# Fitting a minibinder to a CopG ribbon-helix-helix protein

The surface covered on this target, a ribbon-helix-helix CopG domain-containing protein, consisted of an N-terminal strand and neighboring helices that mixed hydrophobic patches with charged residues. An 81-residue minibinder paired its own strand with the target's and laid two helices across the rest.

Target sequence: MTKHAITLQLSDDLFKAVHDLATEQQGTVAEVVEDLVTEHLGGPKSAARRLPRAGEKLIFALQKLLFRDMAEARDWADLDDRLRKHGYFMKITLGGLALHTETSGKRVCHTHDLGFSYGTFVRRFGPGKPKDPREL

Starting binder: PGIQLLTFPFPYDPDDLDEGVRALRAFLVSLFAEVYQNARRRLAAGAPGAFSEAEIDRIFDEMMRETERAVEQFRREIYAQ

A model of the two together, with the target as the first chain:
Amino acid sequence: MTKHAITLQLSDDLFKAVHDLATEQQGTVAEVVEDLVTEHLGGPKSAARRLPRAGEKLIFALQKLLFRDMAEARDWADLDDRLRKHGYFMKITLGGLALHTETSGKRVCHTHDLGFSYGTFVRRFGPGKPKDPREL
Amino acid sequence: PGIQLLTFPFPYDPDDLDEGVRALRAFLVSLFAEVYQNARRRLAAGAPGAFSEAEIDRIFDEMMRETERAVEQFRREIYAQ
């Protein structure tokens, strides 16, 4: 592993938003970022080599398409509903939470490839898993 | 002016640069998701100094643009090594 310095260029408003998060967590901006980087070292990188080879362009497009819904979902059912409006559903797999197209059922990627792990949603919603309304 | 810099080290495997790029993008989206959710929680709670809906929309657009910019800069830099 090699380290590379990443520099983000933030407006005053976005920088304040980052600082507000750090304040909420009773830490500094540096501590919040460092904690998140450490979390990523133990998860997404270890699983990423087993990804279906969804192209970078598709992953990029899905990140842009789904960000607000994945960030704003209030519970597992709301997340399911939001994703279905875009033609996707989720399944729990050994590799994590997988995203599938509704029309073909094909796996597209894992949600952690989009920046949202299964653990992220468990922390927000509590223990549970996505449900296909047709399966109940 | 209104530009603030946030610098941090990001680890990657120099033998798998494409994975490094994908990991950085996922990380930045995860970071910005936490920031976005906090901003929305503060607005919902009526916290002093909370951003309005319009300001949060503007911040979201900036997050997406900066993610793209930072990922492309990282790609150029590690592939040039």

Every structure here was predicted, and every binding outcome was inferred from those models rather than measured. Each trial mutated the binder, working from the best design so far.

## Trial 1: L5V

L5, on the binder's strand, rested against target T7 and Q9. With L5V, predicted binding appeared unaffected. Valine only grazed target T7 and L8, suggesting that leucine's extra reach mattered little. The starting design stayed.

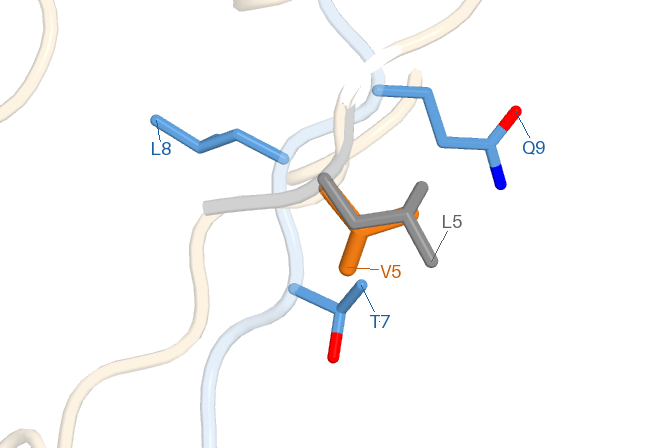
L5V beside target T7, L8 and Q9, with the old side chain gray, the new one orange and target residues blue. These views use one predicted model apiece and draw its polar contacts as dashes; some don't hold up in repeat predictions, and the text doesn't count them.

## Trial 2: R40K+R75K

R40, in the binder's first helix, touched target E72, while R75, in the second, formed a salt bridge with target E56. After R40K+R75K, predicted affinity was about the same. Each lysine formed a salt bridge with the corresponding glutamate, so either positive side chain seemed to serve. Neither mutation was kept.

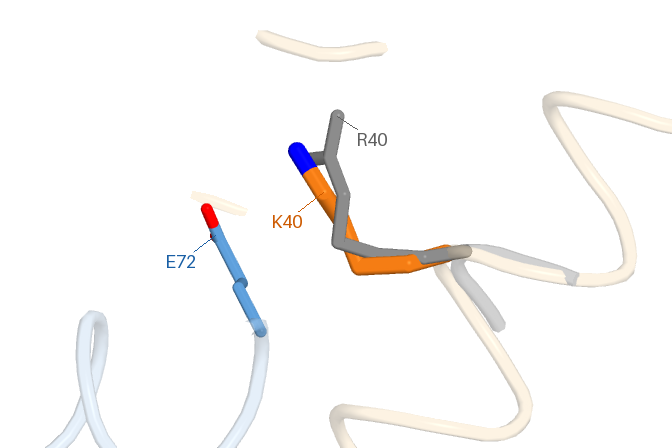
R40K beside target E72.

## Trial 3: F60Y

Binder F60, in the second helix, lay against target F67 and R68. F60Y was predicted to be beneficial for binding and was carried forward. Tyrosine preserved both contacts and hydrogen-bonded to the backbone of target K64, a residue that binder M64 now touched too. The hydroxyl probably added a polar anchor without sacrificing the ring's fit.

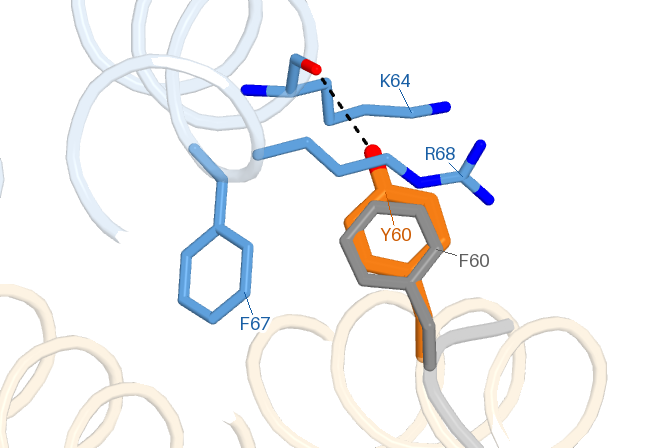
F60Y with target K64, F67 and R68.

## Trial 4: F27L

F27, in the binder's first helix, contacted target L36, V37 and H40. In silico, the F27L variant's affinity was on par with the best design so far. Leucine lost H40 but held the two hydrophobic partners, which may have sufficed as other contacts shifted. It was not retained.

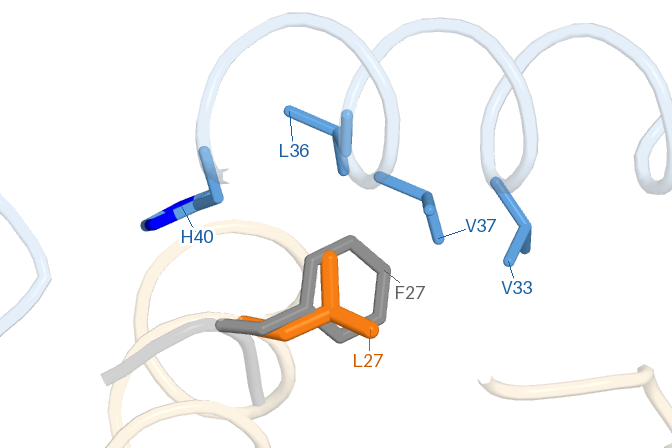
F27L with target V33, L36, V37 and H40.

## Trial 5: F51H

F51, in the loop between the binder's helices, covered target D13, K16 and A17. For the F51H variant, computed affinity held steady. Histidine kept those neighbors and hydrogen-bonded to the D13 backbone, perhaps merely replacing a bond to water. Phenylalanine stayed.

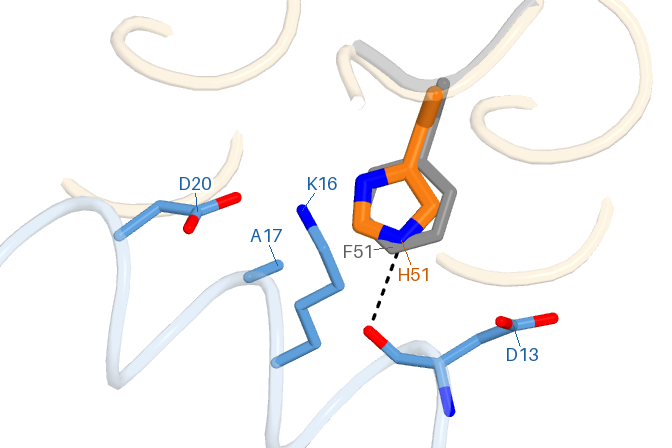
F51H with target D13, K16, A17 and D20.

## Trial 6: F10Y

F10, on the binder's strand, paired backbones with target H4 and leaned on target I6. F10Y made the binder tighter in the predictions and joined the best design so far. Tyrosine kept those interactions, reached target V37 and H40, and hydrogen-bonded to H40. It plausibly helped by tying the paired strands to a target helix.

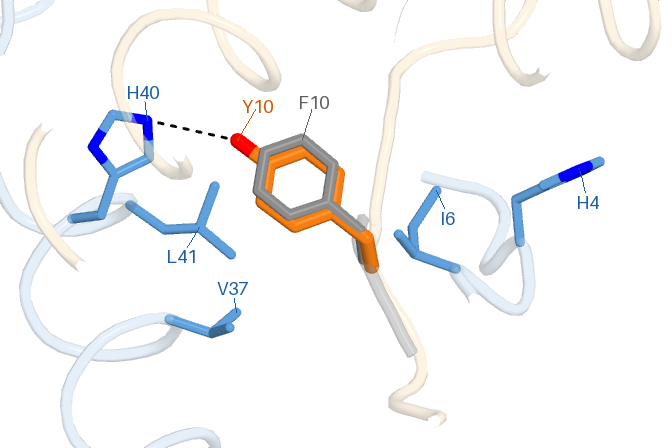
F10Y with target H4, I6, V37, H40 and L41.

## Trial 7: Q37R

Q37, in the binder's first helix, touched target A71 and R124 and hydrogen-bonded to the A71 backbone. In the presence of Q37R, modelled binding appeared enhanced, and the mutation was kept.

Arginine made the same contacts while placing its charge near the equally positive R124, so the local chemistry did not explain the gain. New packing elsewhere may have contributed: binder R22, V29 and L31 met target R53, F116 and L36, respectively.

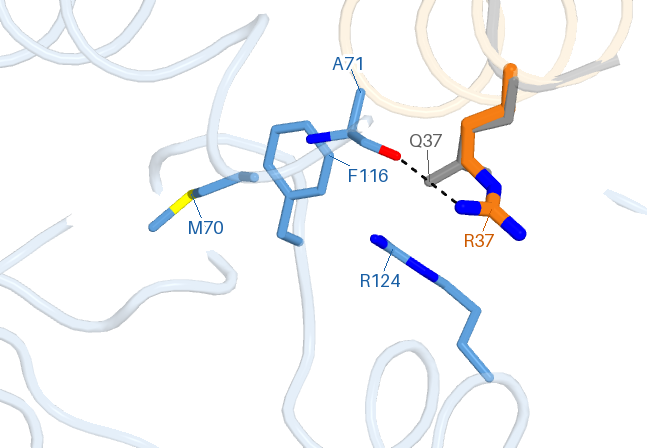
Q37R with target M70, A71, F116 and R124.

## Trial 8: Q4R

Q4, on the binder's strand, paired backbones with target L10, hydrogen-bonded to target D12 and touched target F15. After Q4R, computed affinity was essentially unchanged. Arginine turned the D12 interaction into a salt bridge and kept the others. The cost of pulling water off the charges may have offset their attraction. Glutamine remained.

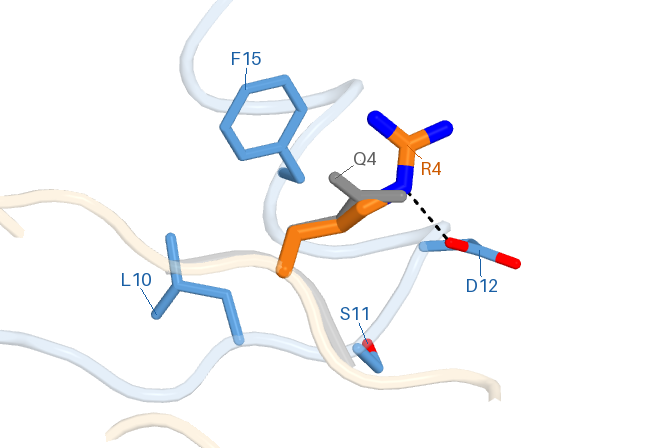
Q4R with target L10, S11, D12 and F15.

## Trial 9: R42V

R42, in the binder's first helix, formed a salt bridge with target D20 but sat near the positive target K16. R42V was predicted to be neutral for binding and was set aside. Valine made no consistent contact with the target, so losing an attraction and a repulsion together may have evened out.

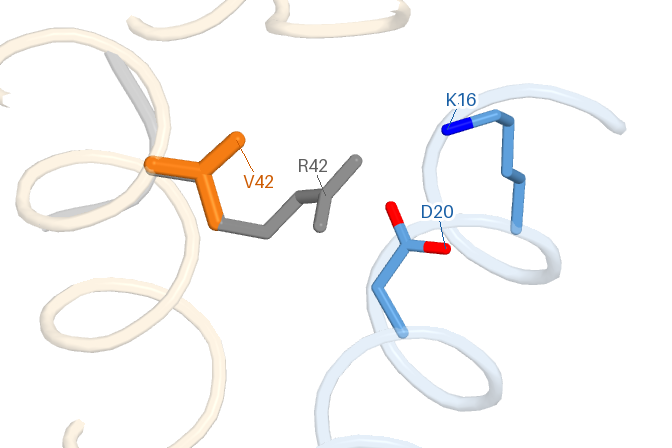
R42V with target K16 and D20.

## Trial 10: S30Q+F51M

S30, in the binder's first helix, touched target G115, and loop residue F51 covered target D13, K16 and A17. In silico, the S30Q+F51M variant's affinity roughly matched the best design so far. Glutamine only brushed the target, and methionine held on to D13 alone. New packing of binder R25 on target F60 and binder I59 on target L14 may have compensated. The pair was dropped.

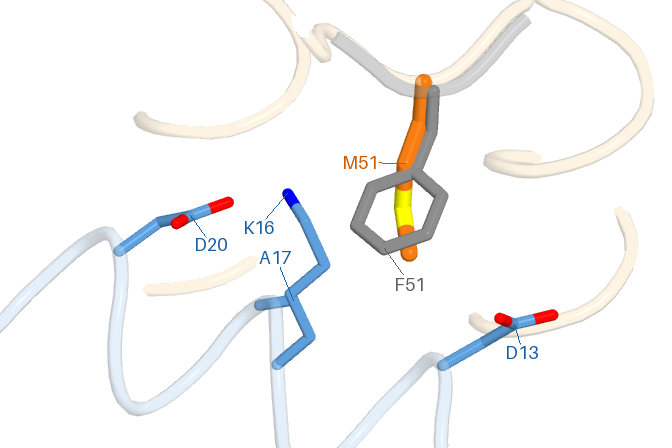
F51M with target D13, K16, A17 and D20.

## Trial 11: F8M+F27S

F8, on the binder's strand, nestled among target I6, L8, V33 and V37, while binder F27 met target L36, V37 and H40. For the F8M+F27S variant, predicted affinity held steady.

Methionine preserved the backbone pairing with I6 and the packing against L8 and V33, but serine scarcely reached the target. Binder L31 picked up target V33, yet the contacts did not clearly explain why losing both rings was tolerated. Neither mutation was carried forward.

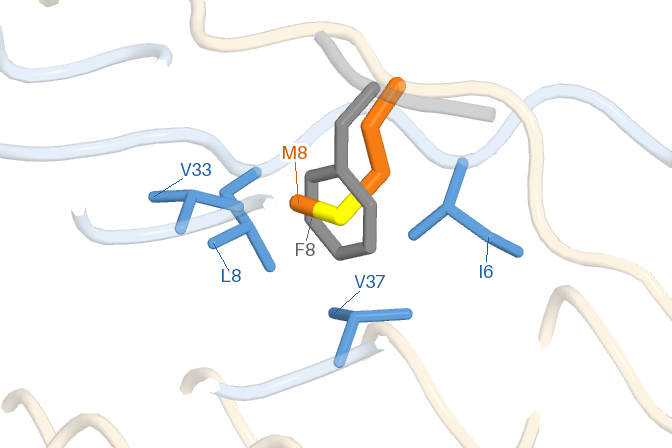
F8M with target I6, L8, V33 and V37.

## Trial 12: I3V

I3, at the start of the binder's strand, rested on target Q9. I3V left the binder neither tighter nor looser in the models. Valine still reached Q9, so the extra methyl group seemed dispensable. Isoleucine stayed.

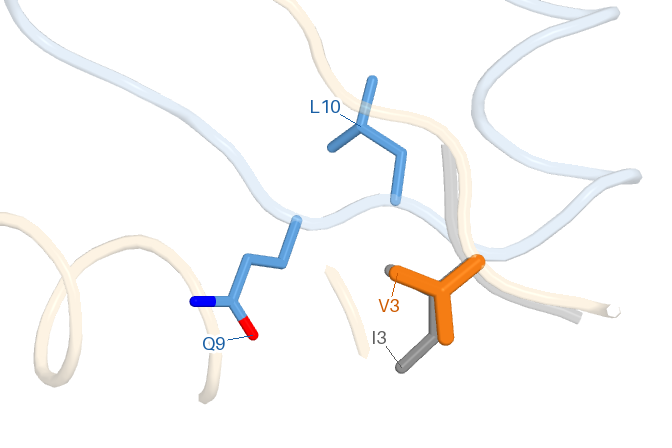
I3V with target Q9 and L10.

## Trial 13: Y10F

Binder Y10 paired backbones with target H4 and touched target I6, V37 and H40, hydrogen-bonding to the last. With the reversal Y10F, predicted binding appeared unaffected, and tyrosine remained.

Phenylalanine kept only the H4 and I6 interactions. The contacts did not explain why undoing an earlier gain cost nothing evident. With Q37R now present, the hydroxyl may have mattered less.

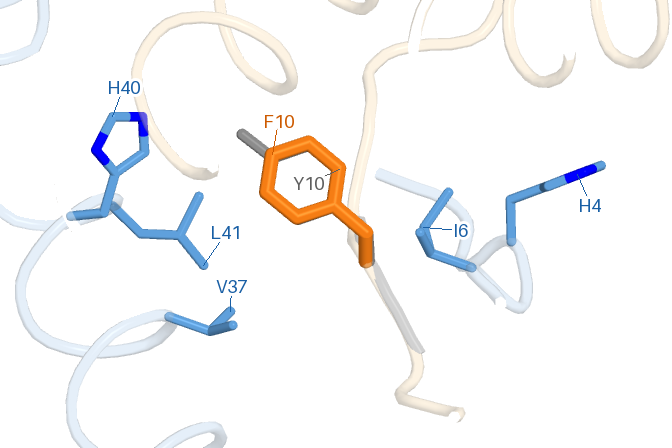
Y10F with target H4, I6, V37, H40 and L41.

## Trial 14: Q81R

Q81, the binder's C-terminal residue, made only glancing contact with target H4. After Q81R, modelled affinity was about the same. Arginine just skimmed target T2, probably too peripheral a contact to matter, and was not adopted.

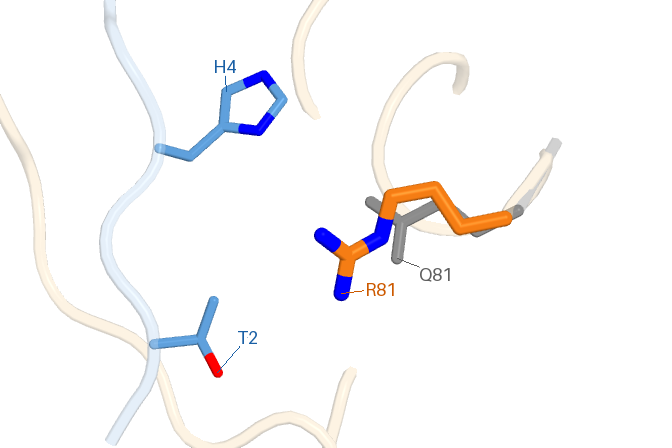
Q81R with target T2 and H4.

## Trial 15: L31D

L31, in the binder's first helix, sat against target L36. L31D was predicted to be severely detrimental to binding and was rejected.

Aspartate made only faint contact with target V32 and V33. The likely problem was a charge stranded among hydrophobic side chains, perhaps compounded by aspartate's poor fit in helices. Losing L36 alone seemed insufficient, since that contact had also vanished with Q4R at no apparent cost.

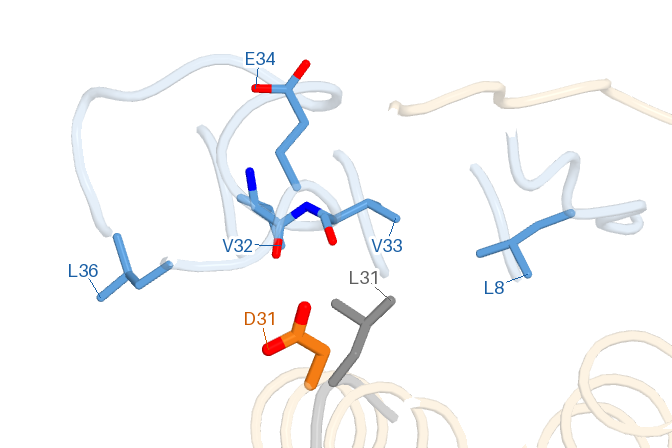
L31D with target L8, V32, V33, E34 and L36.

## Trial 16: R25N+V71T

R25, in the binder's first helix, formed a salt bridge with target E56 and touched target Q63. V71, in the second helix, had no stable target contact. In silico, the R25N+V71T variant's affinity improved over the best design so far, and both mutations were kept.

Asparagine gave up the salt bridge but hydrogen-bonded to Q63, and both new side chains settled against target F60. Compact polar residues may have fitted more closely around that ring, although neither mutation was tested alone.

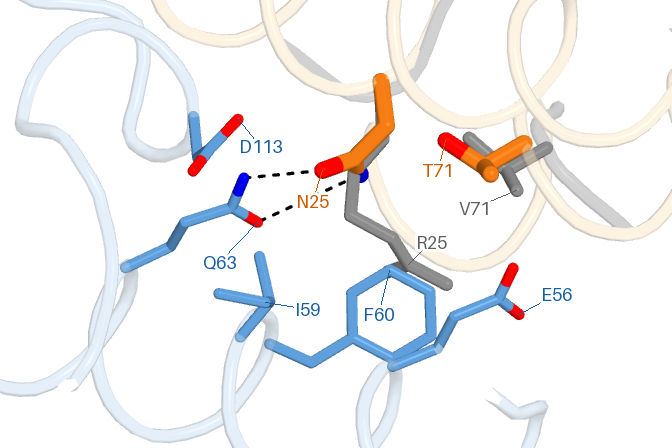
R25N+V71T with target E56, I59, F60, Q63 and D113.

## What this target wants from a binder

The best design overall carried F10Y+R25N+Q37R+F60Y+V71T. Its predicted binding was far better than the starting design's, and its interface was modelled with confidence.

Final binder: PGIQLLTFPYPYDPDDLDEGVRALNAFLVSLFAEVYRNARRRLAAGAPGAFSEAEIDRIYDEMMRETERATEQFRREIYAQ

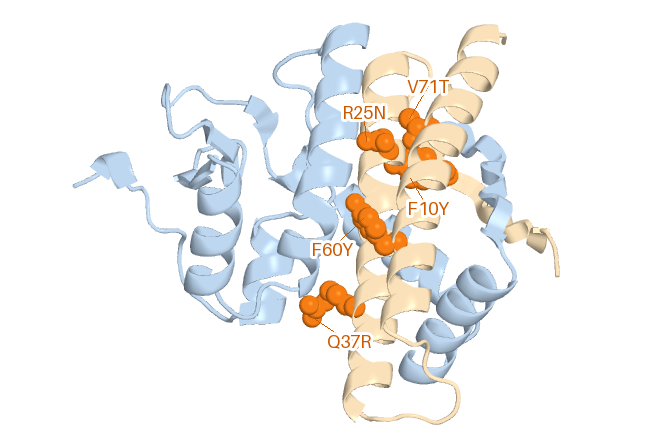
The whole final complex, with the target pale blue, the binder pale orange and side chains that differ from the start as orange spheres.

The predictions favored a binder whose positions 4, 6, 8, 10 and 12 paired backbones with the target's strand. Hydrophobic side chains surrounded that pairing: binder L6, F8, L24 and L28 covered target I6 and L8, while binder V29, F32, A33, Y36, M63 and M64 gathered around target F67. Most of these were never varied, so their importance rested on modelled contacts.

Tyrosine, which can both pack and hydrogen-bond, was favored at binder position 60 and, less consistently, at 10. The models also preferred arginine at 37, for unclear reasons, and the compact pair N25 and T71 beside target F60. Binder positions 3, 5, 8, 27, 42 and 51 tolerated smaller side chains, and a new hydrogen bond at 51 or salt bridge at 4 brought no predicted gain. The clearest thing to avoid was aspartate at binder position 31, where the predictions favored leucine facing the target's hydrophobic helix surface.